Student: The target is the bacterial UPF0102 protein AB198_00040: MYNKNFSKEPTEKQKIGQIGEDRACEYLEKNGYGVIERNYLKKWGEIDIVAKKASKIHFIEVKSVSRNLEDVTHVTKDTYNPEDNMHPWKLERLGRAVQSYLLDRNVPDEVEWQFDLVTVYIDMNKRLSRVEIMEDLVL

The starting antibody Fv, numbered sequentially along each chain, is: VH: EVQLQQSGPELVKPGASVKISCKASGYIFRFYNMNWVKQSHGKNLEWIGLIESSRGKTRYNQKFKGKATLTVDKSSRTAYMELLSLTSEDSAVYYCARQLLLNRYMDVWGAGTTVTVSS VL: DIQMTQTTSSLSASLGDRVTISCRASQDISNFLHWYQQKPDGTVNLLIFYASSLQSGVPSRFSGSGSGTDYSLTISNLEQEDIATYFCQQGYSSPWTFGGGTKLEIK

Tutor: All structures here are modeled, so every effect on binding is a prediction, not a measurement.

Student: Might the heavy F31Q mutant be expected to bind more poorly?

Tutor: Yes, poorer binding is expected. Heavy Phe31, in CDR-H1, rests against Gln99, Leu102 and Leu103 on a target helix. With glutamine, no reliable pose emerges, perhaps because a polar amide covers those leucines badly. The starting design remains our reference.

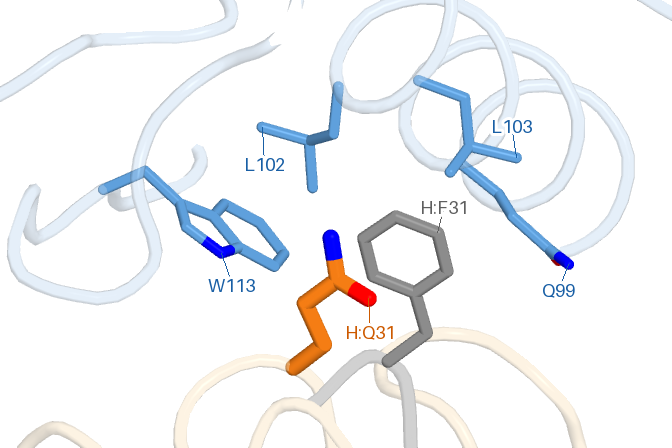
Heavy F31Q beside target Gln99, Leu102, Leu103 and Trp113, with the old side chain gray, the new one orange and target residues blue. Throughout, dashed lines are the polar contacts of just the one model drawn; the description keeps to bonds found in a majority of the models.

Student: Would light Y92Q disrupt binding?

Tutor: No, predicted binding looks undisturbed. This CDR-L3 tyrosine lies against target Glu83, while glutamine hydrogen-bonds to neighboring Asp84. It seems an even trade, and the reference stands.

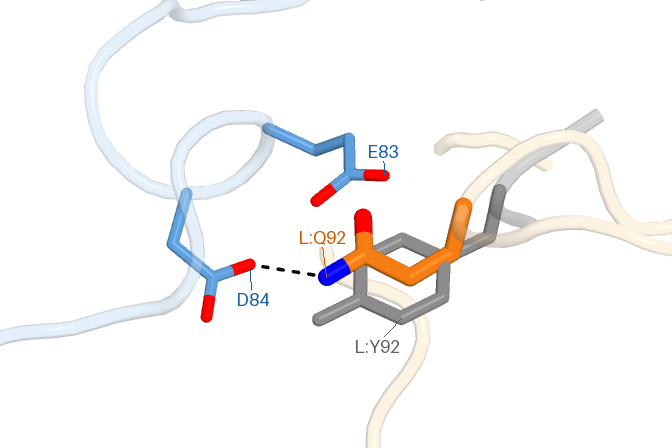
Light Y92Q with target Glu83 and Asp84.

Student: Tighter or looser binding after heavy N103P?

Tutor: Looser, by prediction, so we keep asparagine. In CDR-H3, it touches and hydrogen-bonds to target Glu92. Proline cannot donate that bond and constrains the backbone, either of which might explain why the mutant's placement is uncertain.

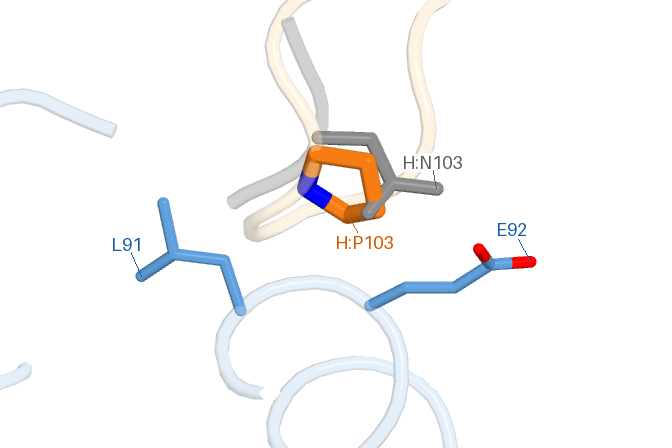
Heavy N103P with target Leu91 and Glu92.

Student: Might heavy L102M weaken binding?

Tutor: No; modeled binding is similar. Heavy Leu102, also in CDR-H3, meets target Leu94 and Phe115. Methionine keeps Phe115 and exchanges Leu94 for Gly95 and Leu139. One flexible hydrophobic chain apparently serves as well as the other, so the reference is unchanged.

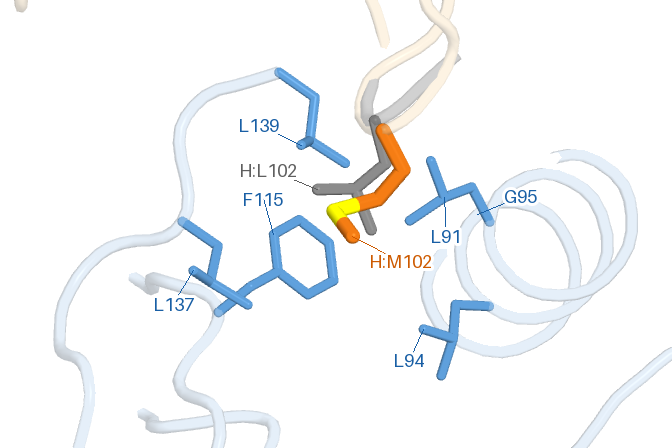
Heavy L102M among target Leu91, Leu94, Gly95, Phe115, Leu137 and Leu139.

Student: Would light F32W disrupt the interaction?

Tutor: No, it looks intact in the prediction. Either ring in CDR-L1 sits against target Pro88 and Leu91. The larger one finds no new partner, while heavy Arg104 loses target Leu91 and light Tyr92 loses target Glu83. We stay with phenylalanine.

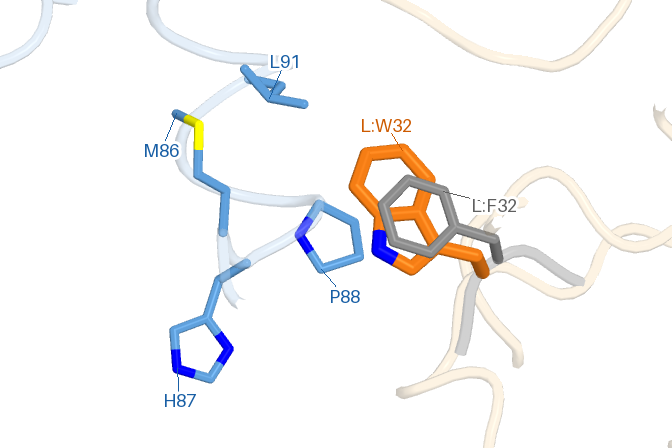
Light F32W near target Met86, His87, Pro88 and Leu91.

Student: Tighter or looser after light Y92F?

Tutor: Neither, really, as computed. Without its hydroxyl, the ring leaves target Glu83 and only grazes Asp84. Heavy Asn103 and Tyr105 also lose their hydrogen bonds to target Glu92, suggesting those bonds are dispensable. This swap is not kept.

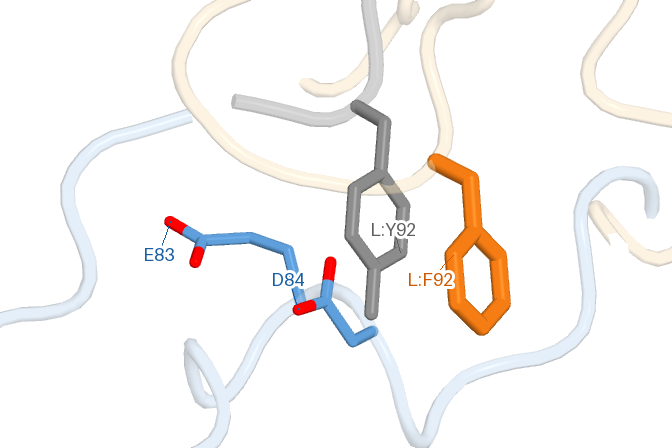
Light Y92F with target Glu83 and Asp84.

Student: Might heavy L101F be expected to bind more poorly?

Tutor: No; it should bind better, and it becomes the reference. Leucine at this CDR-H3 position touches target Val98 and Trp113, while phenylalanine touches only Val98. A broad ring may suit this hydrophobic surface, but its contacts don't explain the gain.

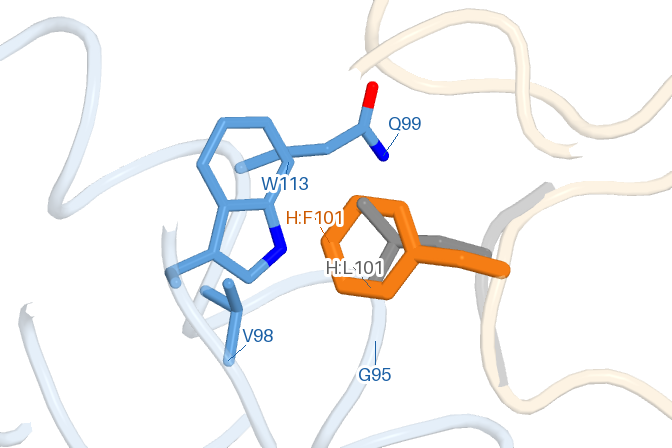
Heavy L101F with target Gly95, Val98, Gln99 and Trp113.

Student: Would heavy F31Y together with heavy F101L disrupt binding?

Tutor: Yes, severely, the prediction says. In the reference, heavy Phe31 covers target Gln99, Leu102, Leu103 and Trp113, and heavy Phe101 meets target Val98. The mutant has no dependable pose. Reverting to leucine gives up the earlier gain, but the starting design docks with that leucine, so tyrosine's hydroxyl may also fit poorly. Both phenylalanines stay.

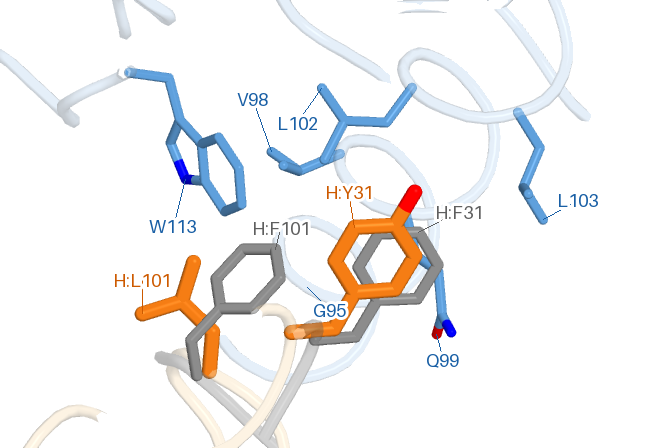
Heavy F31Y and F101L with target Gly95, Val98, Gln99, Leu102, Leu103 and Trp113.

Student: Tighter or looser after heavy F31L?

Tutor: Looser, in the model. Leucine holds target Gln99 and Leu102 but misses Leu103 and Trp113. Heavy Arg30 gains hydrogen bonds to the backbone of target Val107 and Pro108, yet these don't compensate. Taken with glutamine and tyrosine, this suggests the site wants a large, wholly nonpolar ring, so we retain it.

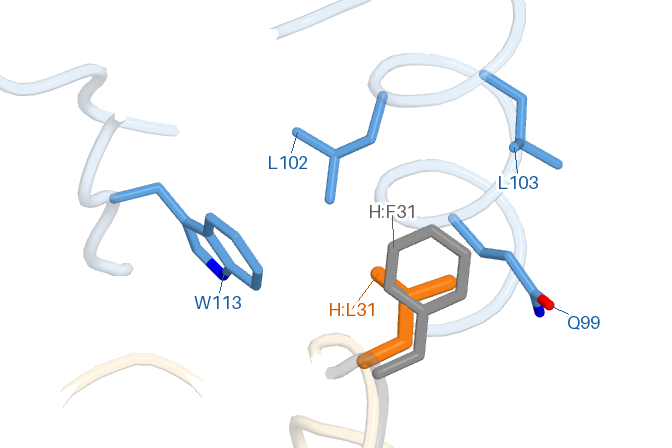
Heavy F31L with target Gln99, Leu102, Leu103 and Trp113.

Student: Might heavy L100D bind more poorly?

Tutor: Yes, much poorer binding is expected. This CDR-H3 leucine lies against Gly95 and Gln99 on the target helix, and with aspartate the complex can't be placed with confidence. Burying a charge there without a partner is probably costly. Leucine stays.

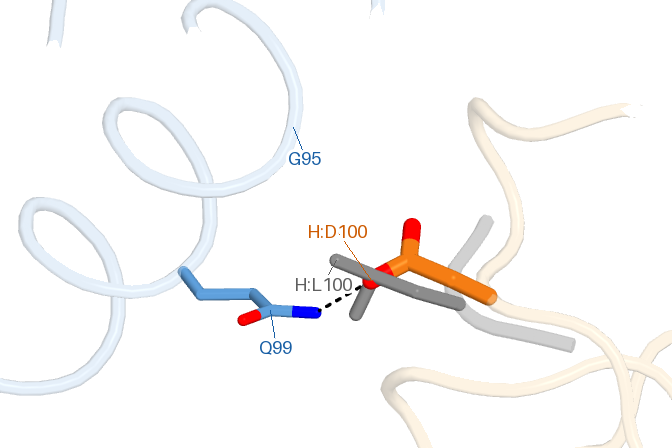
Heavy L100D with target Gly95 and Gln99.

Student: Would heavy L102F disrupt binding?

Tutor: No, it enhances predicted binding, giving a new reference. Leucine contacts target Leu94, Gly95 and Phe115. With phenylalanine the pose shifts, and the ring lies along target Glu92, Gly95, Arg96 and Gln99. Glycine's lack of a side chain may let a flat ring settle close to the helix, as methionine apparently cannot.

Student: What else changes with that shift?

Tutor: Heavy Phe101 also reaches target Gly95, and heavy Arg30 bonds to the backbone of target Val107 and Pro108. Heavy Ile28 loses target Leu103, while heavy Arg59 and Asn103 lose hydrogen bonds to target Val138 and Glu92, respectively. The benefit may belong to the whole rearrangement.

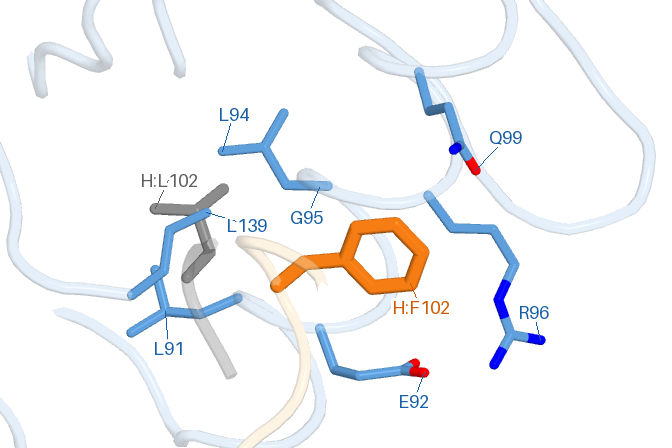
Heavy L102F among target Leu91, Glu92, Leu94, Gly95, Arg96, Gln99 and Leu139.

Student: Tighter or looser after heavy R30N?

Tutor: Looser is the prediction. Besides those backbone bonds, this CDR-H1 arginine leans on target Asp109 and Trp113 and forms a salt bridge with Asp109. Asparagine manages only a hydrogen bond to Asp109's backbone. Heavy Phe102 also loses target Glu92, and light Ser30 its backbone bond to target Trp89. Length and charge probably both matter, and arginine is retained.

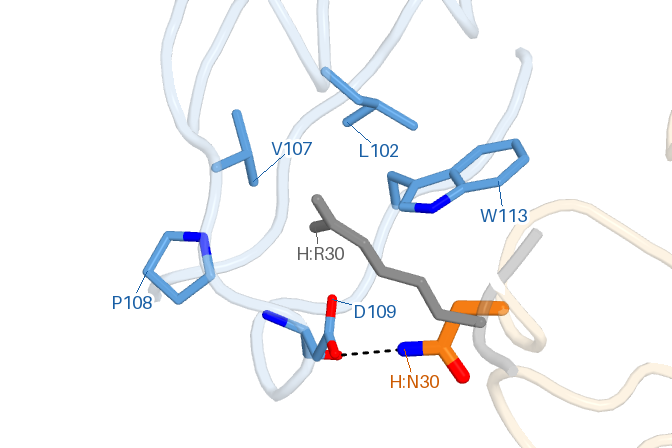
Heavy R30N with target Leu102, Val107, Pro108, Asp109 and Trp113.

Student: Might heavy N103K plus light S30I be expected to bind more poorly?

Tutor: No; the pair should bind better, and both enter the reference. Heavy Asn103 now hardly reaches target Glu92, whereas the longer, positive lysine forms a salt bridge with it. In CDR-L1, isoleucine keeps serine's backbone bond to target Trp89 and adds packing against His87 and Pro88. Light Tyr50 also gains contact and a hydrogen bond with target Glu92, while heavy Arg104 loses its bond to target Leu139's backbone. Neither swap appears alone, so we can't divide the credit.

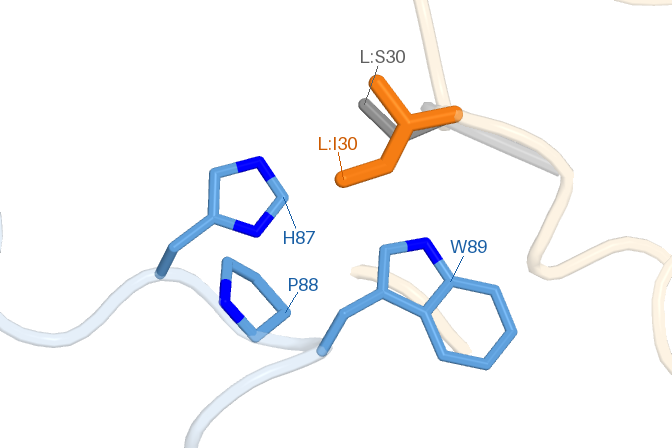
Light S30I with target His87, Pro88 and Trp89.

Student: Would light P95T disrupt binding?

Tutor: Yes, modeled binding suffers, so proline stays. Neither residue at this CDR-L3 position makes lasting contact with the target. Elsewhere, heavy Phe101 loses target Trp113, and heavy Lys57 gains target Val138. Heavy Arg55 moves from target Glu112 and Lys56 toward Gln114 and Leu137's backbone. Proline may support the loop's shape, though the contacts don't settle the cause.

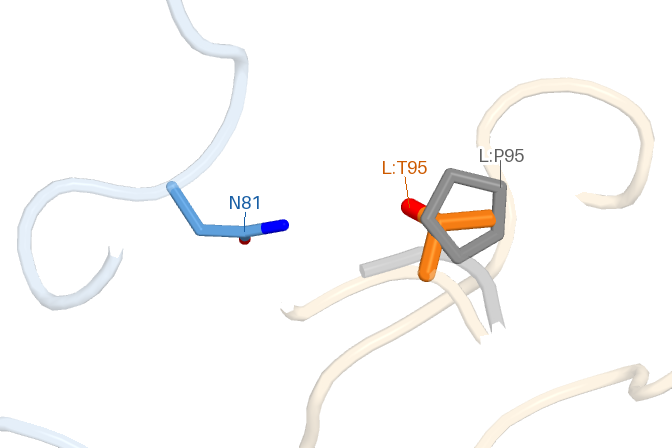
Light P95T near target Asn81, with the old binder laid onto the new pose.

Student: Which design comes out best overall?

Tutor: The one carrying heavy L101F, L102F and N103K with light S30I. It has a confidently modeled interface and is predicted to bind far better than the start: VH: EVQLQQSGPELVKPGASVKISCKASGYIFRFYNMNWVKQSHGKNLEWIGLIESSRGKTRYNQKFKGKATLTVDKSSRTAYMELLSLTSEDSAVYYCARQLFFKRYMDVWGAGTTVTVSS VL: DIQMTQTTSSLSASLGDRVTISCRASQDIINFLHWYQQKPDGTVNLLIFYASSLQSGVPSRFSGSGSGTDYSLTISNLEQEDIATYFCQQGYSSPWTFGGGTKLEIK

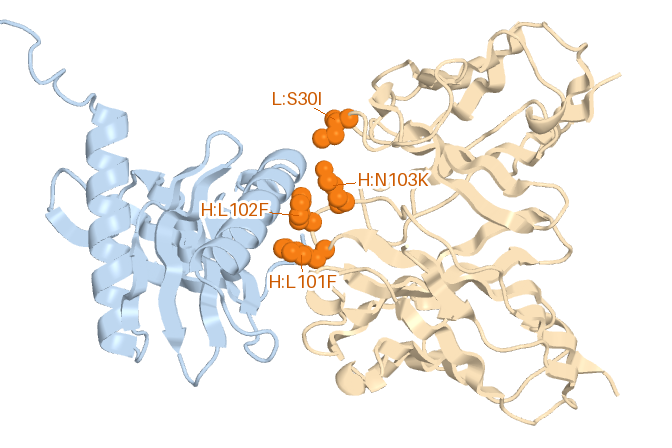
The whole final complex, with the target pale blue, the binder pale orange and side chains that differ from the start as orange spheres.

Student: So what does this target want from a binder?

Tutor: The predictions favor a hydrophobic center built from phenylalanines. Heavy Phe31 covers target Gln99, Leu102, Leu103 and Trp113. Heavy Phe101 ends up spanning target Gly95, Val98, Gln99, Trp113, Phe115 and Leu139, with heavy Phe102 along the helix from Glu92 to Gln99.

Around that center, they favor long, positive side chains facing the target's acids: heavy Arg30 at Asp109 and, as part of a paired swap, heavy Lys103 at Glu92. Heavy Arg55 and Lys57 pair with target Asp136, though they are untested. Light Ile30, Phe32 and Tyr50 supply nonpolar and aromatic surface for the target's His87 to Trp89 stretch, and light 92 tolerates some variety.

They argue against smaller or more polar residues at heavy 31, aspartate at heavy 100, a short neutral residue at heavy 30, proline at heavy 103, and exchanging light Pro95 for threonine.